Antibody substitutions against a Parcubacteria GIY-YIG domain-containing protein

The target, a GIY-YIG domain-containing protein from the Parcubacteria group: MYFLYVLKSIERGRRYIGIAKDIDKRLFEHNSGRVRSTKAYIPWHVVHKEVYDTKMDARNREAELKRHSWKRNELFNSLGI

The starting antibody Fv: VH: QVQLLESGAVLARPGTSVKISCKASGFNIIGYAIHWVKQRPGQGLEWIGGNNLEEDETMYDPKFQGRVTITADTSTSTVFMELSSLRSEDTAVYYCARRRNTAFAYWGQGTLVTVSS VL: DIQMTQSPSSLSASVGDRVTITCKASQDIYRMLSWYQQKPEKAPKSLIYYANLLADGVPSRFSGSGSGTDYTLTISSLQPEDFATYYCLQLLKFPKTFGGGTKVEIK

Predicted starting complex, target first:
Amino acid sequence: MYFLYVLKSIERGRRYIGIAKDIDKRLFEHNSGRVRSTKAYIPWHVVHKEVYDTKMDARNREAELKRHSWKRNELFNSLGI
Amino acid sequence: QVQLLESGAVLARPGTSVKISCKASGFNIIGYAIHWVKQRPGQGLEWIGGNNLEEDETMYDPKFQGRVTITADTSTSTVFMELSSLRSEDTAVYYCARRRNTAFAYWGQGTLVTVSS
Amino acid sequence: DIQMTQSPSSLSASVGDRVTITCKASQDIYRMLSWYQQKPEKAPKSLIYYANLLADGVPSRFSGSGSGTDYTLTISSLQPEDFATYYCLQLLKFPKTFGGGTKVEIK
């Protein structure tokens, strides 16, 4: 079981999209400065998650949101983020 | 693009088995679960099970556990559902489906199985 | 298992009517819910994913709302092609579970 997740920086308003098998473990890695792309905007919190049956399903959703700004905006608007 | 093509209708006797195929095109079945859905005449939709070839694992609804087997042949891009010990209440249309996002976006055309004496 | 209670089981409506269909989950499903339309002798068609996002090519008269355990499909102005049976599906947990369906008929 895999998750698509969205983080939001508590203080900076920046968002990050990723996938993980364990969101809590992955959030800890982000907030510990172990992820180069996100360490400048610590602290982060999870603002959205989706559950997928396979890693590939989750990766396709991630790619869709990263590649297509209108899909990403549709999601963020629906969540008020 | 993504297509799911199911095998033809089946007439079966009670107590026998049926094996339905779902041939996938436009994607690699190793990376995507194929789900199976039952619909009795005039009734609603019922989830049966789904495979996960990445982790070599199959999930079944407990109501079907022990009578249904989902298998795959990656060389032919085909997923199979076998239902054993057939009864009259197994008369139904059986769909295969694949997710996109949080929905079953792709469906086979359905396979009618008729169980009669 | 997560039970999905869909209501009403059927309704009669006229072209132009606003139609509302509800699904209630036995526990929080965190918007992991989708809506489907099915016409006789056809496979279901995906309408809504993630509770309120339109699938590609679905007319904007269809909308979804809700969170937690309570979810709603709305058709703002019913068209002749919308007479069908509608289903919700939760995709949070195995076994995946459908609502019982709502048949929308011509008044």

The site ran from the target's strand at His48 to Tyr52, through a loop at Asp53 and Thr54, and onto the helices that follow. Heavy-chain residues met mainly the loop and adjoining helix, and light-chain residues mainly the strand and C-terminal region. Structures and outcomes were all computed rather than measured, with each effect judged by comparing predicted interfaces. Numbering is sequential along each chain, and each design was compared with the parent sequence, the best one up to that point.

Heavy-chain Y32N replaced a CDR-H1 tyrosine that lay against the target's Met56, Asp57 and Asn60 and hydrogen-bonded to Asn60. The design underperformed badly in silico and could not be placed reliably on the target. Asparagine can hydrogen-bond, but probably lacked the ring's reach and surface.

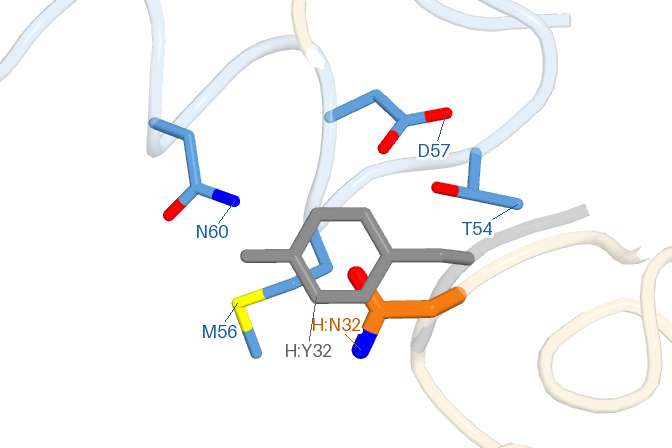
Heavy-chain Y32N, with the old side chain gray, the new one orange, and target Thr54, Met56, Asp57 and Asn60 blue. In every panel, a dashed line is a polar contact in that particular model; only those that persist from model to model count as bonds in the text.

Light-chain R31Y changed a CDR-L1 arginine that only grazed the target's Ser78 and Leu79. It was far inferior by the score, with no dependable binding geometry. Such faint contacts did not explain the loss, though positive charge may matter near the target's C-terminus.

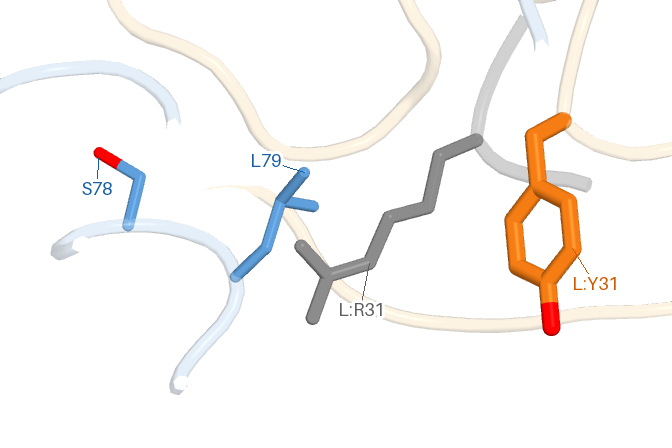
Light-chain R31Y beside target Ser78 and Leu79.

Heavy-chain E54D shortened a CDR-H2 glutamate hydrogen-bonded to the backbone of target Lys55, while light-chain Y49N replaced a framework tyrosine that brushed Arg61, Lys71 and Glu74. The pair underperformed in silico, and its placement was uncertain. Either shorter side chain might have fallen out of reach.

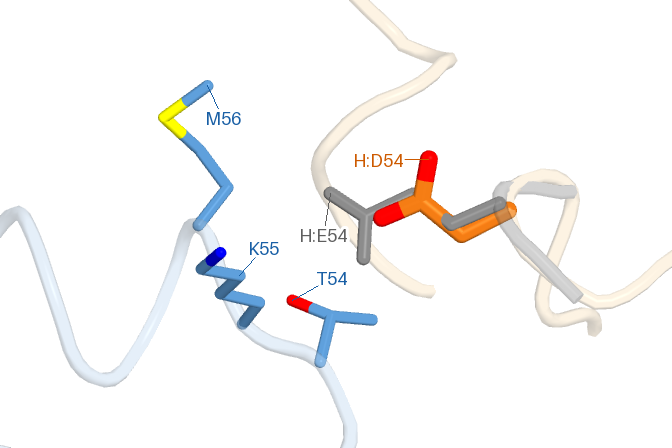
Heavy-chain E54D beside target Thr54, Lys55 and Met56.

Heavy-chain R99S came with light-chain F94Y. The CDR-H3 arginine had hydrogen-bonded to the target's Val51 backbone, rested against Tyr52 and formed a salt bridge with Asp53, which the CDR-L3 phenylalanine also touched. By the score this design was far inferior, and no reliable complex emerged. Losing the arginine's charge and reach was the likelier cause, although neither substitution was tested alone.

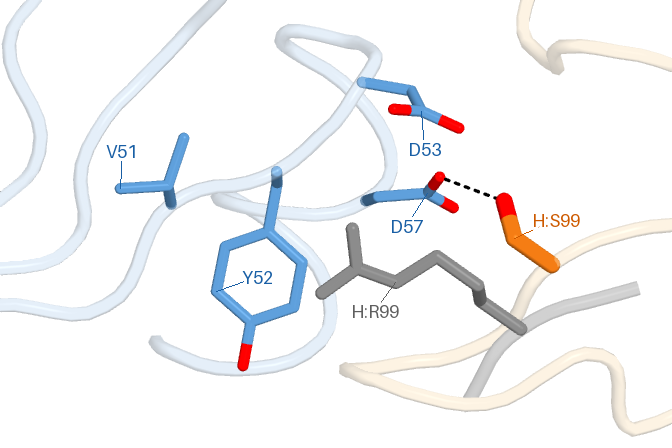
Heavy-chain R99S with target Val51, Tyr52, Asp53 and Asp57.

Heavy-chain Y32L put an aliphatic side chain in place of the tyrosine contacting target Met56, Asp57 and Asn60. It underperformed by a wide margin in silico, again without a trustworthy placement. Hydrophobicity alone seemed insufficient, perhaps because leucine is shorter and cannot hydrogen-bond to Asn60 through its side chain.

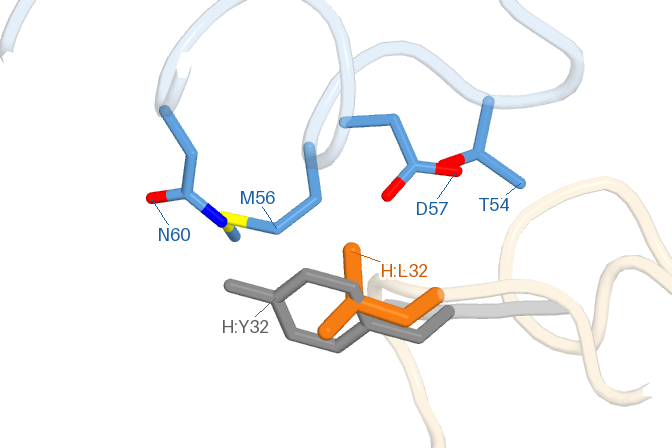
Heavy-chain Y32L, laid onto the earlier design's pose, with target Thr54, Met56, Asp57 and Asn60.

Light-chain M32E and K96L altered a CDR-L1 methionine lying against the target's Glu50 and Val51, and a CDR-L3 lysine salt-bridged to Asp53. The result was inferior by the score, and its geometry was unresolved. Both substitutions made the binder more negative beside acidic target residues, so either could have been responsible.

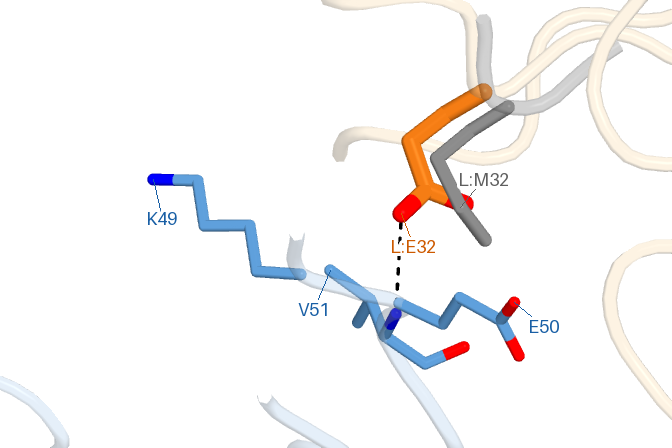
Light-chain M32E beside target Lys49, Glu50 and Val51.

Light-chain M32E was then made alone, replacing the same methionine at target Glu50 and Val51. It outperformed the parent sequence in silico and was carried forward. The glutamate kept both contacts and added a hydrogen bond to the Val51 backbone, which probably helped anchor the strand. Heavy-chain Ala33 also met Asp53, while heavy-chain Tyr32 lost its packing against Asn60 but kept the hydrogen bond. This pointed to K96L as the liability in the preceding pair.

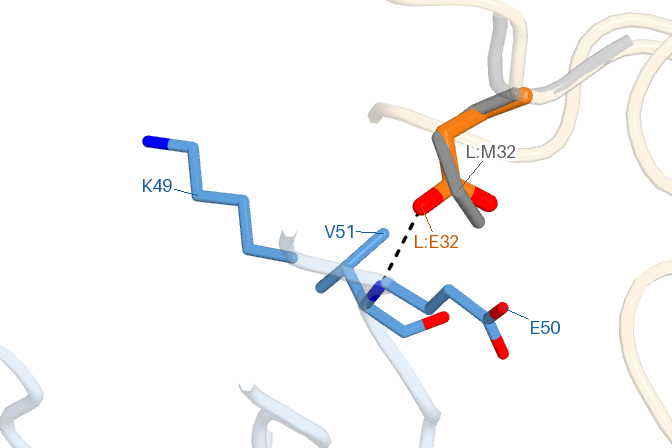
Light-chain M32E as a single substitution, with target Lys49, Glu50 and Val51.

Heavy-chain Y32R replaced the tyrosine, which now lay against target Met56 and Asp57 and bonded to Asn60. This design was inferior by the score. Arginine retained the Met56 contact and the hydrogen bond but not the Asp57 contact. Heavy-chain Ala33 and Asn52 lost their interactions with Asp53, and heavy-chain Glu55 its salt bridge to Lys21, despite new contacts to Thr54 and Asp53 elsewhere. Taken with asparagine and leucine, this suggested that a rigid ring with a polar tip fitted best.

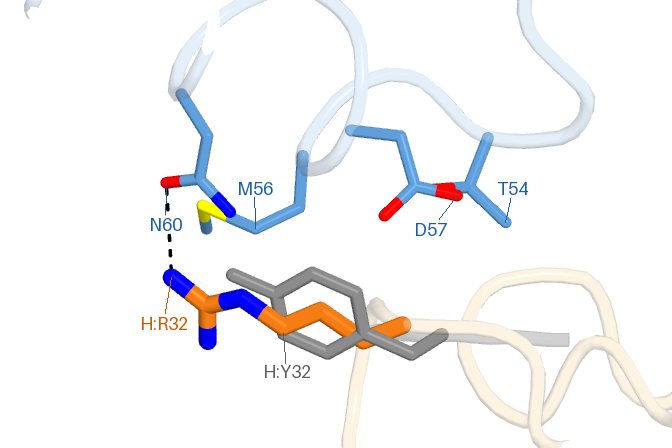
Heavy-chain Y32R with target Thr54, Met56, Asp57 and Asn60.

Heavy-chain G31Y added a side chain to a CDR-H1 glycine whose backbone hydrogen-bonded to target Thr54, and light-chain N52V changed a CDR-L2 residue that skimmed Ser78. Together they were superior by the score, and both were kept. The tyrosine preserved the backbone bond and settled against Met56, while the valine remained peripheral. Heavy-chain Tyr32, Ala33 and Glu54 lost contacts with Asp57, Asp53 and Lys55, respectively. Covering the hydrophobic methionine plausibly outweighed this, but the tyrosine's contribution was not isolated.

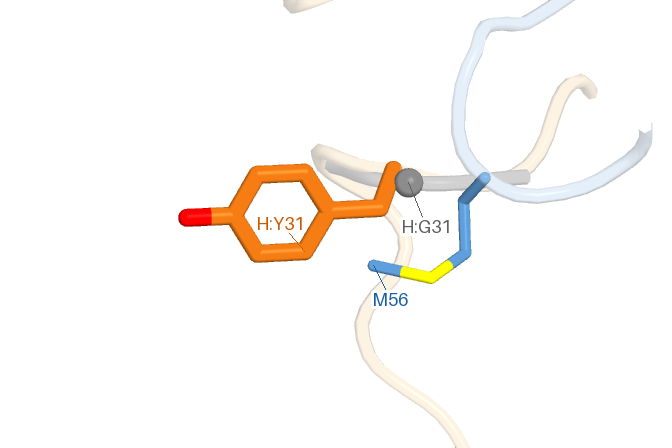
Heavy-chain G31Y beside target Met56.

Light-chain Y49V shrank the framework tyrosine, then in light contact with the target's Arg61, Glu64, Lys71 and Glu74. It underperformed in silico. Valine made no persistent target contact, though heavy-chain Tyr32 regained Asp57. The tyrosine's reach toward this charged patch apparently mattered more than its faint contacts implied.

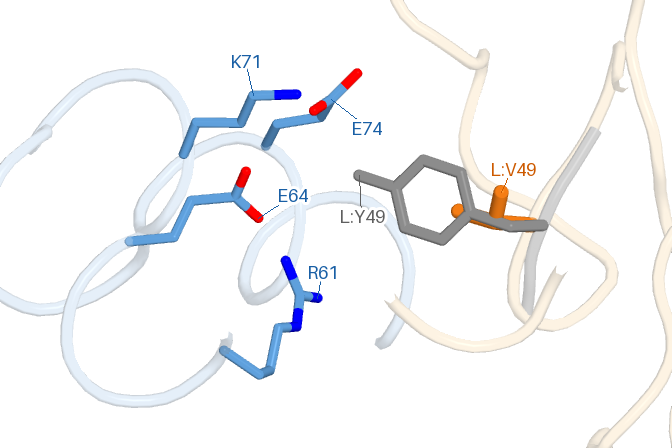
Light-chain Y49V with target Arg61, Glu64, Lys71 and Glu74.

Light-chain Y50Q replaced a CDR-L2 tyrosine that lay against target His48, Glu50 and Leu79 and hydrogen-bonded to the Lys49 backbone. The design outperformed the parent sequence in silico and took its place. Glutamine touched only Glu50, but light-chain Arg31 gained hydrogen bonds to the backbone and side chain of Ser78. Heavy-chain Ala33 returned to Asp53, and heavy-chain Asn101 lost a bond to Glu64. Removing the ring may have let the arginine approach the target's C-terminal helix.

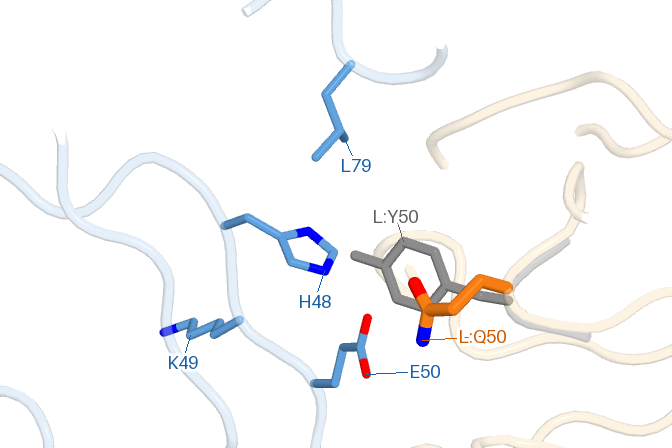
Light-chain Y50Q with target His48, Lys49, Glu50 and Leu79.

Light-chain Y30E changed a CDR-L1 tyrosine with no lasting target contact. By the score it was inferior. The glutamate formed a salt bridge with target Lys49, and heavy-chain Glu54 and Thr102 picked up contacts with Lys55 and Glu50. However, light-chain Arg31 lost its hydrogen bonds to Ser78, which may have cost more than an exposed ion pair could repay.

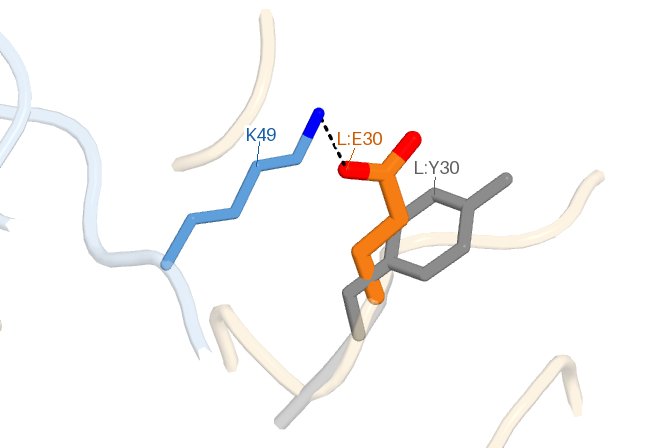
Light-chain Y30E beside target Lys49.

Heavy-chain R100K and T102G both fell in CDR-H3. The arginine had formed a salt bridge with target Glu64 while sitting near the like-charged Lys71, and the threonine had grazed Tyr52. The pair proved superior by the score and became the parent sequence. Lysine made no sustained contact, glycine stayed marginal, and heavy-chain Asn101 recovered its bond to Glu64. Relief of repulsion or a more accommodating loop could explain the gain, and the two substitutions were not separated.

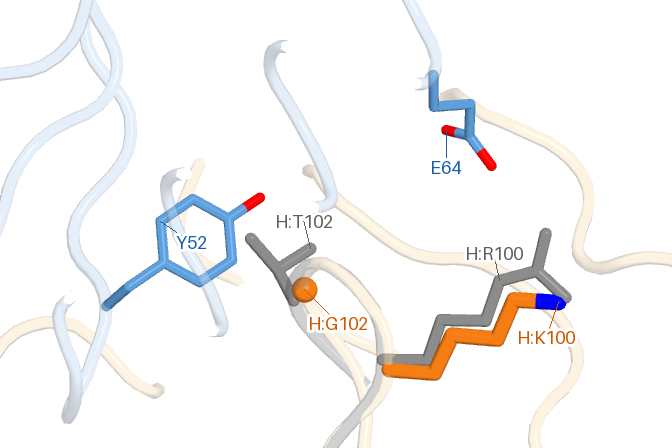
Heavy-chain R100K and T102G with target Tyr52 and Glu64.

Light-chain I29V and Y30E changed neighboring CDR-L1 residues, neither in regular contact with the target. The design was about level with the parent sequence in silico and was not kept. Glutamate again paired with target Lys49, while valine stayed out of contact. At Asp53, a salt bridge from light-chain Lys96 appeared and the heavy-chain Ala33 contact disappeared, with no evident net benefit.

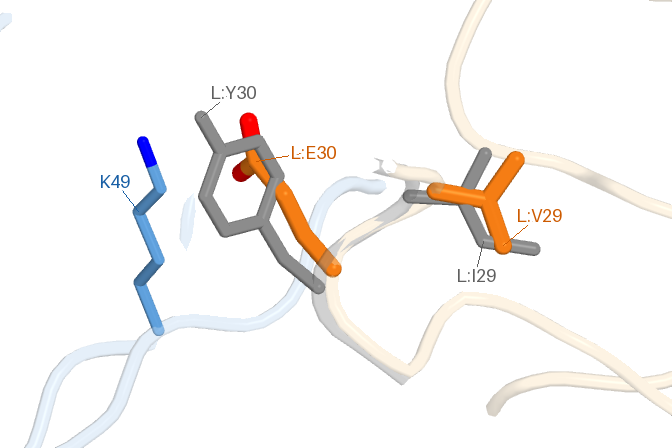
Light-chain Y30E and I29V with target Lys49.

Heavy-chain N28D, in CDR-H1, accompanied light-chain Y30E, and neither original residue had a consistent target partner. The score was essentially unchanged, so the parent sequence stood. Aspartate found no partner either. The glutamate's bridge to target Lys49 may have been offset by light-chain Arg31 losing its bond to the Ser78 side chain.

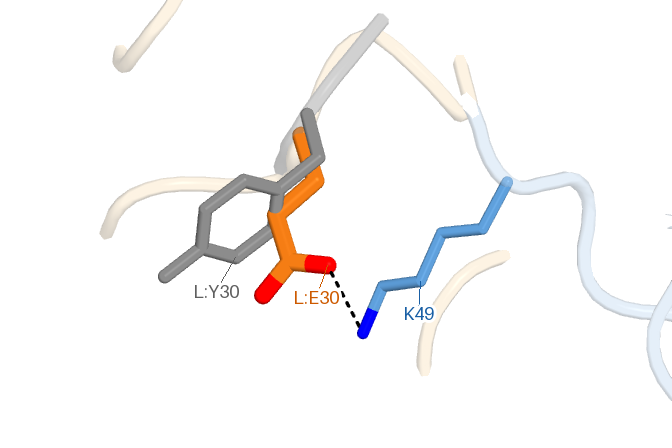
Light-chain Y30E, from the design with heavy-chain N28D, beside target Lys49.

Light-chain Y30E alone replaced the same noncontacting tyrosine in the current parent sequence. It performed comparably in silico and was left out. The bridge to target Lys49 formed again, light-chain Phe94 met Met1, and light-chain Lys96 paired with Asp53. Heavy-chain Ala33 lost Asp53, and light-chain Arg31 lost its bond to the Ser78 side chain. The Lys49 bridge had never brought a gain, perhaps because solvent-exposed charges are already well satisfied by water.

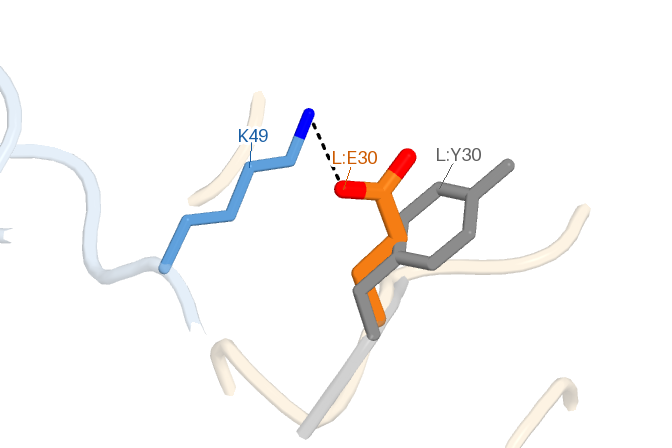
Light-chain Y30E as a single substitution beside target Lys49.

Light-chain R31D reversed the charge of the arginine that bonded to target Ser78 and lay against Leu79, while light-chain D56Y removed a CDR-L2 salt bridge to Lys71. This design underperformed severely in silico, with no credible placement. Either loss could have mattered, though the result was consistent with R31Y in suggesting a need for arginine.

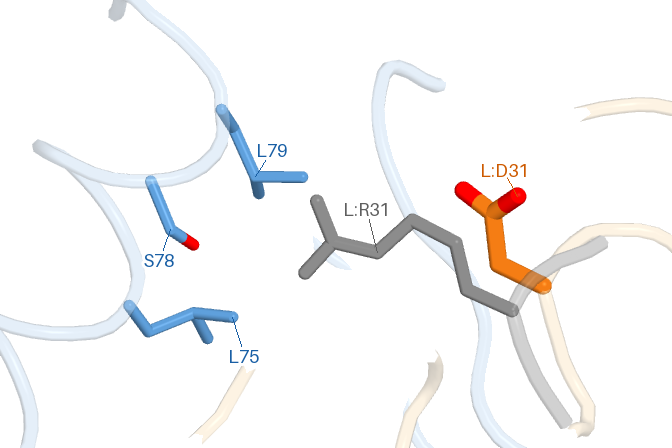
Light-chain R31D with target Leu75, Ser78 and Leu79.

Heavy-chain Y31K replaced the tyrosine that covered target Met56 and bonded through its backbone to Thr54. With it came light-chain Y49V, at a tyrosine now hydrogen-bonded to Arg61. The combination was far inferior by the score. Lysine kept both contacts, but valine made none that lasted, and light-chain Arg31 lost its bond to the Ser78 side chain. Y49V had been unfavorable alone, and lysine may have added to the cost by covering methionine less well than a ring.

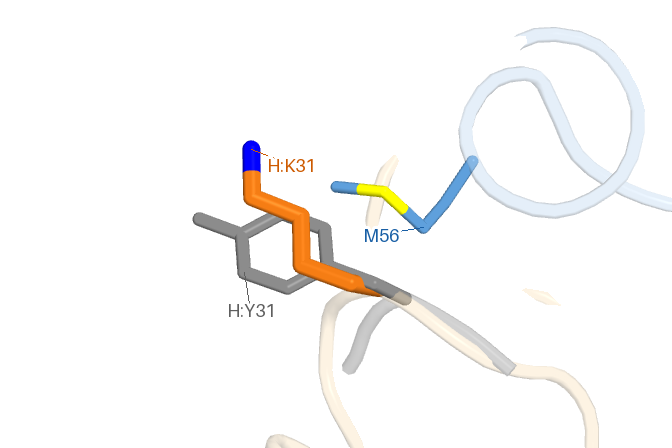
Heavy-chain Y31K beside target Met56.

The best design overall carried heavy-chain G31Y, R100K and T102G with light-chain M32E, Y50Q and N52V. It far outperformed the starting antibody in silico, and its interface was predicted with confidence.

Its sequence: VH: QVQLLESGAVLARPGTSVKISCKASGFNIIYYAIHWVKQRPGQGLEWIGGNNLEEDETMYDPKFQGRVTITADTSTSTVFMELSSLRSEDTAVYYCARRKNGAFAYWGQGTLVTVSS VL: DIQMTQSPSSLSASVGDRVTITCKASQDIYRELSWYQQKPEKAPKSLIYQAVLLADGVPSRFSGSGSGTDYTLTISSLQPEDFATYYCLQLLKFPKTFGGGTKVEIK

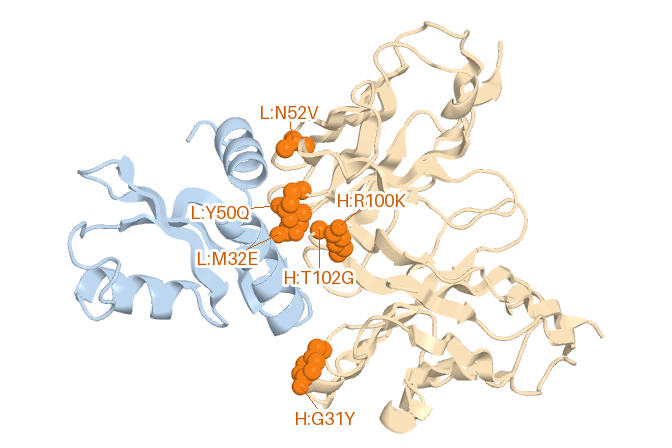
The whole final complex, with the target pale blue, the binder pale orange, and side chains that differ from the start as orange spheres.

The predictions favored a polar core around target Asp53, with a salt bridge from heavy-chain Arg99 and hydrogen bonds from heavy-chain His35 and Asn52. Beside it, they favored tyrosines at heavy-chain 31 and 32 covering Met56, the latter also bonding to Asn60. The Val51 backbone took hydrogen bonds from heavy-chain Arg99 and a glutamate at light-chain 32. Toward the C-terminus, the preferred arrangement was a long, positive donor at light-chain 31 for Ser78, with glutamine rather than tyrosine at light-chain 50. Light-chain Tyr49 reached Arg61, light-chain Leu53 lay against Glu74 and Leu75, and heavy-chain Asn101 bonded to Glu64. Acidic heavy-chain Glu55 and light-chain Asp56 paired with Lys21 and Lys71.

The predictions disfavored replacing heavy-chain Tyr32 or light-chain Arg31, or shortening light-chain Tyr49. With less certainty, because the evidence came from paired substitutions, they disfavored removing the positive charges at heavy-chain 99 and light-chain 96. They gave no reward for a salt bridge to target Lys49, and no reason to keep a side chain simply because it made many contacts.